# Design review: a helical minibinder against conserved virulence factor B

The target is conserved virulence factor B from Bacteroidota; the sequence used may be only one domain of it.

Target sequence: MTGYVKNIREDMGLDLSLQKIGIQHLVDTTDKVLDYLQKNEGVLALTDDSTPEEIKKKLNMSKKAFKKSIGILYKQRMIRIEKDGVYLV

The site is centered on one target helix. Phe66, Ile70, Gly71 and Tyr74 offer a mostly apolar surface, joined by Ile81 from a neighboring strand. Around it lies a strongly basic rim: Lys64, Lys67, Lys68, Lys75, Arg77 and Lys83. Asp48, in a loop, is a rare acidic spot.

The binder is a 76-residue helical minibinder.

Starting binder: SELRRKVYRVLERYRRYFGDGSQDRQYNFFINSILDDEDETREELRDYVEILVDIAEDAIEEGIAEEFVEELRRLF

The two are predicted to dock like this:
């Protein structure tokens, strides 16, 4: 089960994504999520069921931006998603 | 969009292979993101699909994962 070969696909550096439409906004919101995790012992008590109000309150961002930021961090292997929240790996 | 719905149907069909653990929860998070974003671009949809493929390749048997990837690849 551990014998898989992980292709480090493309997406090497954060700099590569700064040029895409809307990328500067996603970099800001992704940094907010990471900053929150680092300041709260690696835990963010938000899920896909969290309301937009809860997300706005904790992170000052839309639910859409939150989910996309989580996708970016997951793709970078920096978080895991659990039933009760998001965790720094 | 019609592409989004086709993608979602494939994702739901393969869901039963993930069990009830952490990988199932991650899979569901990103499936629901596809459902919630009706205005997503083709590229945004592809980004979510890549995450879901990655989860599936870690979570399910390689032969089944290969079929899953092939079905999704045909849509794009």
């Amino acid at each position: 089960m551990t014998g898989y070969v992980k292709n480090i696909r493309e997406d090497m550096g954060l700099d590569l994504s700064l040029q895409k439409i809307g990328i500067q906004h996603l970099v800001d919101t992704t940094d907010k999520v990471l900053d929150y995790l680092q300041k709260n012992e690696g835990v963010l008590a938000l899920t896909d069921d969290s309301t937009p109000e809860e997300i706005k309150k904790k992170l000052n961002m839309s639910k859409k931006a939150f989910k996309k930021s989580i996708g970016i961090l997951y793709k970078q292997r920096m978080i895991r998603i659990e039933k009760d929240g998001v965790y720094l790996v | 969009s019609e592409l989004r719905r086709k993608v979602y149907r494939v994702l739901e069909r393969y869901r039963r292979y993930f069990g009830d653990g952490s990988q199932d929860r991650q899979y569901n998070f990103f499936i629901n993101s596809i459902l919630d974003d009706e205005d997503e671009t083709r590229e945004e949809l592809r980004d979510y699909v890549e995450i879901l493929v990655d989860i599936a390749e870690d979570a399910i048997e390689e032969g089944i994962a290969e079929e899953f990837v092939e079905e999704l690849r045909r849509l794009f």

Its helix 2 lays Phe29 and Phe30 on the apolar surface, while helix 3 adds Ile51 and Ile55. Several binder acids, among them Asp36, Asp37, Glu44, Glu50 and Asp54, face the basic rim. Structures and outcomes alike are computed; no measured affinity stands behind any of them.

Each round tried its replacements on the parent, meaning the best predicted design so far. A variant became the new parent only if it was predicted to bind better.

Round 1. The complex formed by the target and the binder bearing F30Y was likely looser than with the parent. In the parent, Phe30 on helix 2 lay against the target's Ile70, Gly71, Tyr74 and Ile81. No reliable position could be assigned to Tyr30, so its contacts are unknown. Tyrosine keeps the ring but adds a polar hydroxyl, which may have suited this apolar pocket poorly.

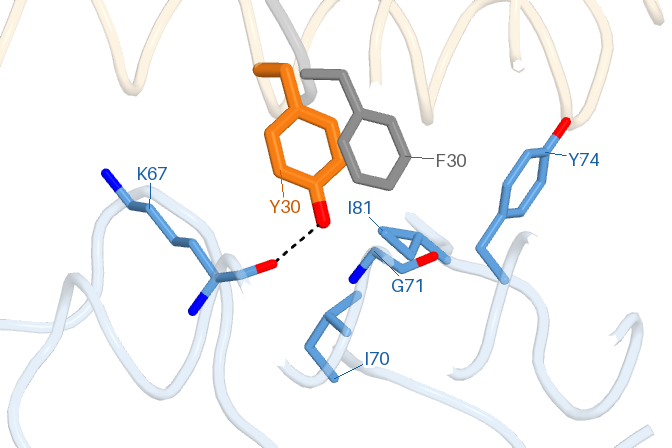
F30Y on the binder, with the old side chain in gray, the new one in orange, and target residues including Ile70, Tyr74 and Ile81 in blue. Dashes in these pictures mark polar contacts in a single prediction; some don't hold up in repeat predictions, and the text doesn't count them.

Round 2. The D47N variant's predicted binding to the target paralleled the parent's. Asp47, on helix 3, only grazed the target's Lys75, and Asn47 did the same. Elsewhere, the binder's Gln26 side chain exchanged its hydrogen bond with Tyr74 for one to the backbone of Ile81. Losing a charge probably mattered little where the side chain had so little contact. The parent stayed as it was.

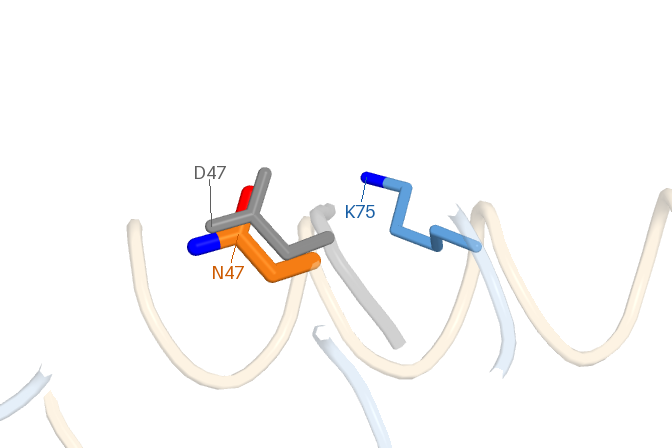
D47N on the binder, beside the target's Lys75.

Round 3. With D36E/E43V in the binder, its complex with the target was expected to form less readily. Asp36, near the end of helix 2, made a salt bridge with the target's Lys67; Glu43, on helix 3, had no lasting contact. Neither new side chain could be placed with confidence. Glutamate keeps the negative charge, so loss of charge at position 36 cannot be the explanation, and the pair leaves open which replacement did the harm.

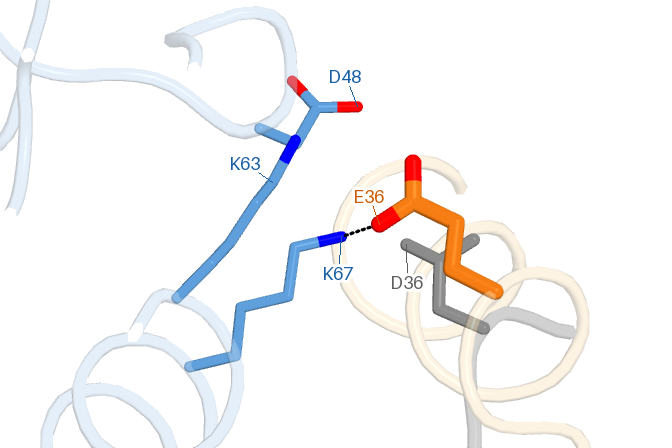
D36E on the binder, near the target's Asp48, Lys63 and Lys67.

Round 4. D36L on the target: probable impairment. The parent still had Asp36 paired with the target's Lys67. The modelled position of Leu36 was too uncertain to read, but leucine carries no charge and cannot form that salt bridge, which is a likely part of the loss.

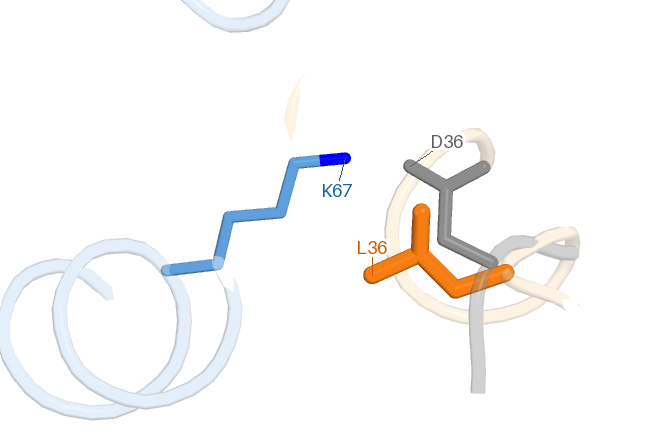
D36L on the binder, laid onto the parent's pose, with the target's Lys67.

Round 5. The complex formed by the target and the binder bearing D36V was likely looser than with the parent. Valine is smaller than leucine but equally uncharged, so it too gives up the salt bridge with the target's Lys67. Its own placement was unresolved. The same inference applies: an apolar side chain was probably a poor exchange for an acid facing a lysine.

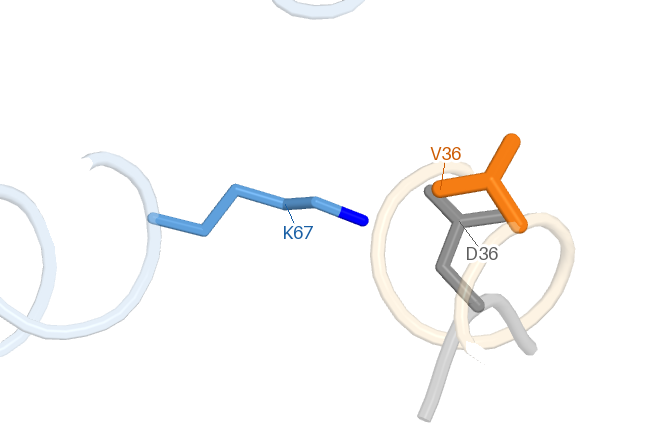
D36V on the binder, with the target's Lys67.

Round 6. The Q26A variant was predicted to outperform the parent, and Ala26 was carried forward. Gln26, on helix 2, had hydrogen-bonded to the target's Tyr74 and rested on Tyr74 and Ile81. Ala26 lost the hydrogen bond but kept both packing contacts. Nearby, the binder's Phe29 gained contact with Thr47, Asn32 with Asp48, and Glu44 with Lys68. A small apolar side chain probably suits this apolar patch better than a polar amide.

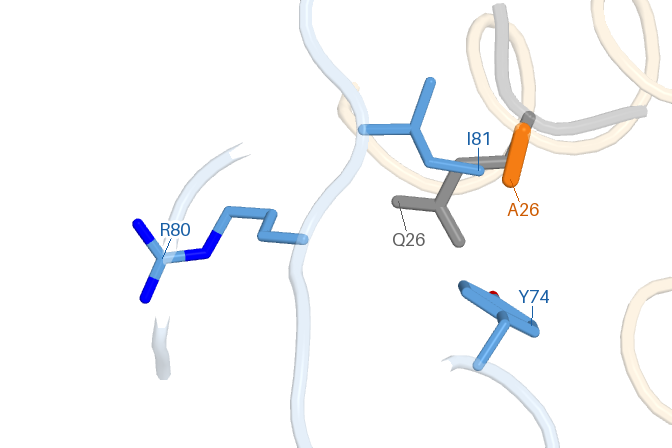
Q26A on the binder, near the target's Tyr74, Arg80 and Ile81.

Round 7. With F29I/I51E in the binder, its complex with the target was expected to form far less readily. Phe29, on helix 2, covered the target's Thr47, Asp48, Phe66, Ile70 and Ile81; Ile51, on helix 3, sat on Gly71 and Lys75. Neither replacement settled into a dependable position. One removes an aromatic ring and the other puts a charge in place of an apolar side chain. Either could plausibly hurt, and this pair cannot separate them.

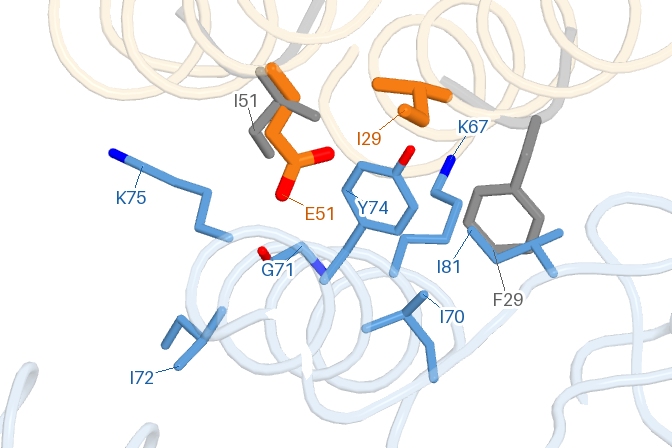
F29I/I51E on the binder, laid onto the parent's pose, with target residues including Ile70, Gly71, Tyr74 and Lys75.

Round 8. F29I/Y48W on the target: probable impairment, and a large one. Phe29 had the same broad contacts as before, while Tyr48, on helix 3, lightly met the target's Lys64, Lys67 and Lys68. The new side chains had no trustworthy placement. Tryptophan is still aromatic, so the loss of Phe29's ring is the more natural suspect, though the pair does not prove it.

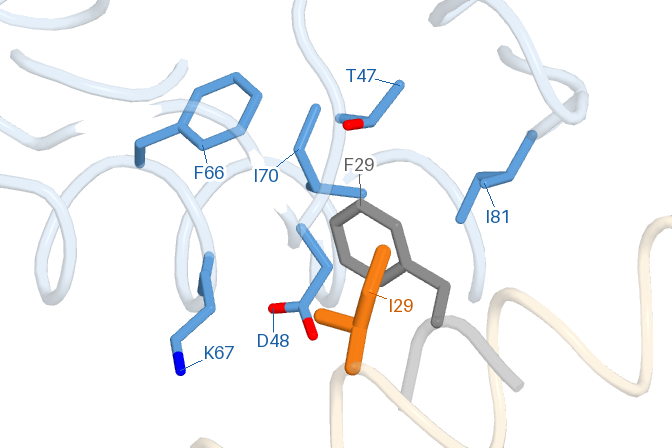
F29I on the binder, with target residues including Asp48, Phe66, Ile70 and Ile81.

Round 9. The complex formed by the target and the binder bearing A26V/E50L was likely much looser than with the parent. Ala26 rested on the target's Tyr74 and Ile81, and Glu50, on helix 3, formed a salt bridge with Lys75. Neither successor could be located confidently. Leucine cannot replace Glu50's charge, and valine is bulkier than alanine; how the damage divides between them is unknown.

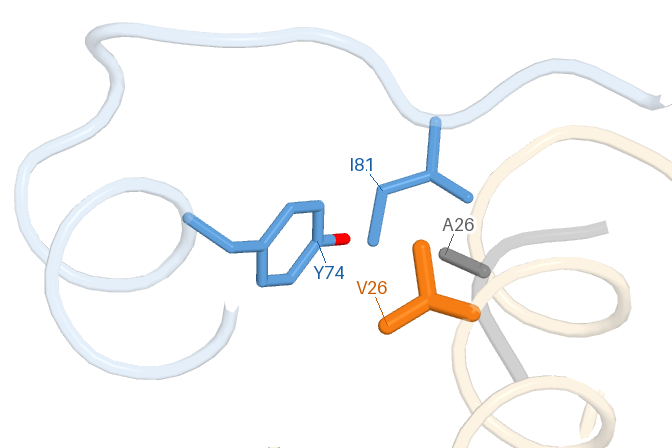
A26V on the binder, with the target's Tyr74 and Ile81.

Round 10. The F30V variant was predicted to underperform the parent by a wide margin. Phe30 still lay on the target's Ile70, Gly71, Tyr74 and Ile81, and Val30 had no clear modelled position. Valine is apolar but small and has no ring. Together with F30Y, this suggests that the site favors a side chain both aromatic and fully apolar here.

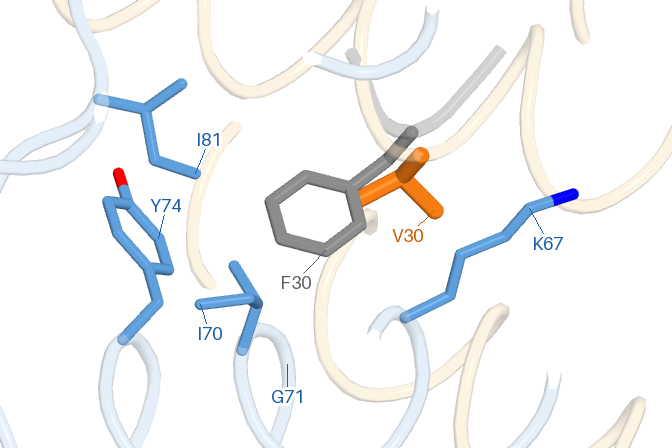
F30V on the binder, with target residues including Ile70, Gly71, Tyr74 and Ile81.

Round 11. With F29I alone in the binder, its complex with the target was expected to form far less readily. This isolates a replacement seen twice in pairs, and shows that it is enough by itself for a large predicted loss. Ile29 could not be placed reliably. Isoleucine is apolar but lacks the flat ring that Phe29 laid across the target's Thr47, Asp48, Phe66, Ile70 and Ile81, a likely reason for the drop.

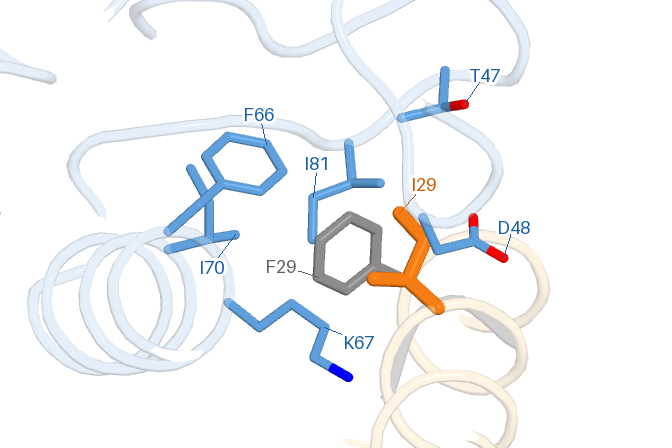
F29I on the binder, laid onto the parent's pose, with target residues including Asp48, Phe66, Ile70 and Ile81.

Round 12. F29W/N32D on the target: probable impairment. Phe29 kept its usual contacts in the parent, and Asn32, also on helix 2, hydrogen-bonded to the target's Asp48 and lay against it. The replacements' positions were unclear. Asp32 would set a negative charge near another, a plausible cost, but the larger Trp29 may share the blame.

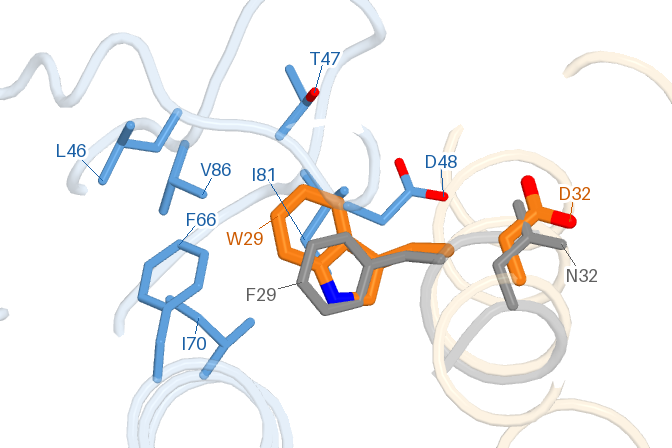
F29W/N32D on the binder, with target residues including Asp48, Phe66, Ile70 and Ile81.

Round 13. The complex formed by the target and the binder bearing D54M was likely much tighter than with the parent, and Met54 was carried forward. By this stage Asp54, on helix 3, did little more than brush the target's Lys75. Met54 lay against Tyr74, Lys75 and Arg77. Its longer, apolar side chain probably gains more from Tyr74 and the carbon chains of the basic residues than the short acid did.

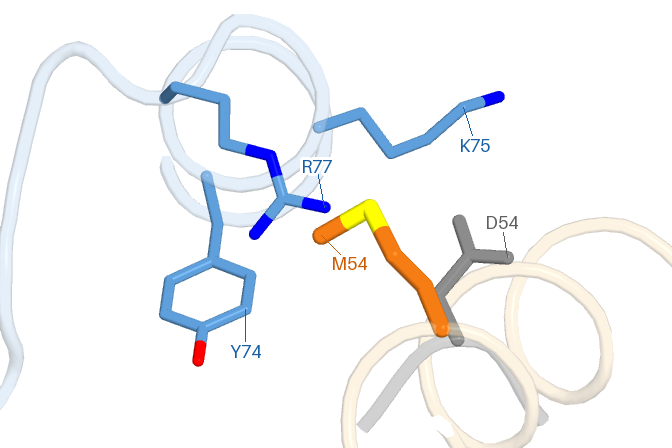
D54M on the binder, with the target's Tyr74, Lys75 and Arg77.

Round 14. The R46L variant's predicted binding to the target paralleled the parent's. Neither Arg46 nor Leu46, on helix 3, held a lasting target contact, which fits the absence of any clear change. The parent was kept.

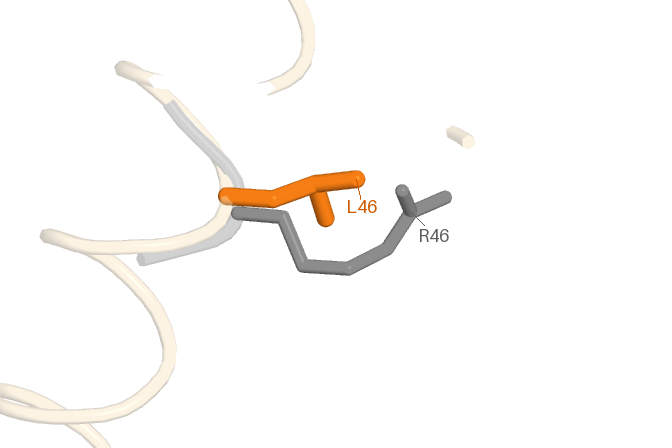
R46L on the binder, with no target residue close enough to be drawn.

Round 15. With D47L/I51P in the binder, its complex with the target was expected to form more readily, and both replacements were carried forward. Asp47 had no steady contact; Leu47 packed on the target's Lys68 and Ile72. Ile51 had touched Gly71, Tyr74 and Lys75; Pro51 kept the first two. Lys67 changed partners from the binder's Asp36 to Asp37, Tyr48 now packed on Lys67 and Lys68, and Arg25 lost its salt bridge with Glu82. The new apolar contact from Leu47 may have helped, but the two replacements were never separated. Proline usually strains a helix, and the contacts do not explain why it was tolerated.

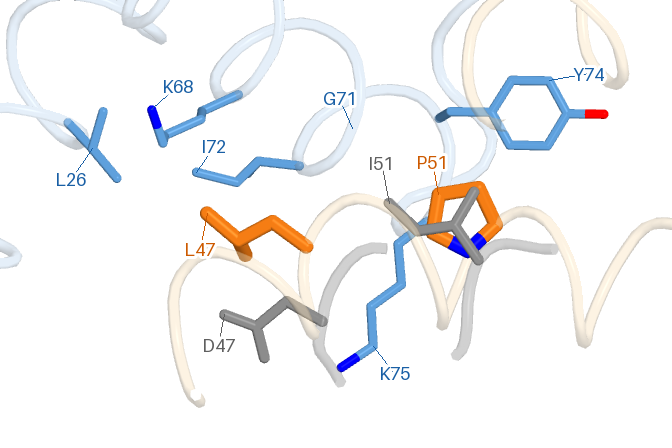
D47L/I51P on the binder, with target residues including Lys68, Gly71, Ile72 and Tyr74.

Round 16. D20N on the target: probable wash. Position 20 lies in a binder loop and had no steady target contact before or after. A salt bridge between the binder's Asp58 and the target's Arg77 appeared, without a clear predicted benefit. The parent was unchanged.

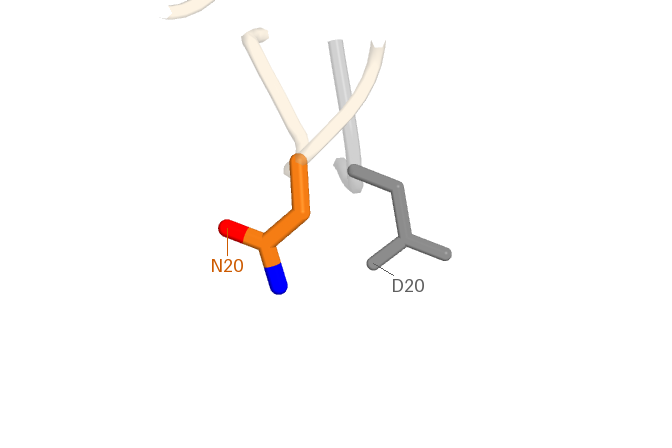
D20N on the binder, with no target residue close enough to be drawn.

Round 17. The complex formed by the target and the binder bearing Y48N was likely much looser than with the parent. Tyr48 had packed on the target's Lys67 and Lys68; Asn48 only skimmed Lys68. Leu47 also lost Lys68, and Asp37 lost its salt bridge with Lys67. New salt bridges, Arg25 to Glu82 and Glu44 to Lys64, did not make up for this. Asparagine is smaller and has no ring, so it probably covers the lysines poorly.

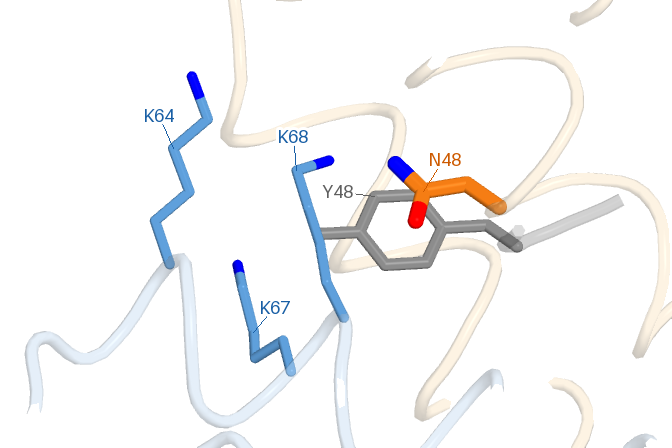
Y48N on the binder, with the target's Lys64, Lys67 and Lys68.

The best predicted design was therefore the parent from round 15, carrying Q26A, D47L, I51P and D54M. Its predicted binding was far better than the starting binder's.

Final binder: SELRRKVYRVLERYRRYFGDGSQDRAYNFFINSILDDEDETREELRLYVEPLVMIAEDAIEEGIAEEFVEELRRLF

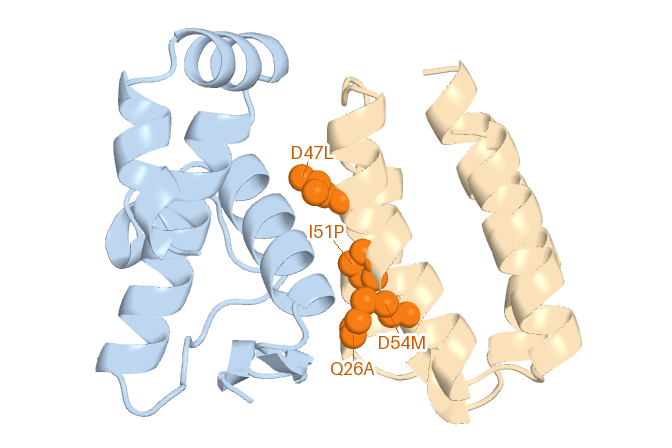
The whole final complex, with the target in pale blue, the binder in pale orange, and side chains that differ from the start as orange spheres.

What this target wants from a binder, as far as the predictions go, is an apolar, aromatic core inside an acidic fringe. Positions 29 and 30 carry the core, and both favor phenylalanine: isoleucine at 29 and valine at 30 were each predicted to be costly alone, and tyrosine at 30 was also worse. Tryptophan at 29 was tried only alongside N32D, so its verdict is less certain. Position 26 favors a small apolar side chain, with alanine preferred to glutamine; valine there was tested only with E50L.

On helix 3, the predictions favor methionine at 54 and tyrosine at 48, where each can lie along basic residues. Leucine at 47 and proline at 51 did well together, but their separate worth is unknown.

Acids suit the lysine rim, though not everywhere: Met54 did better than Asp54. Apolar replacements at 36 were unfavorable in early parents, yet the final design pairs Lys67 with Asp37 instead, so Asp36's present value is untested. Asn32, which hydrogen-bonds to Asp48, is sensibly kept, and an acid there is best avoided. Positions 20 and 46, away from the target, appear tolerant of the changes tried. The main things to avoid are shrinking the aromatic side chains and adding polarity to the apolar center.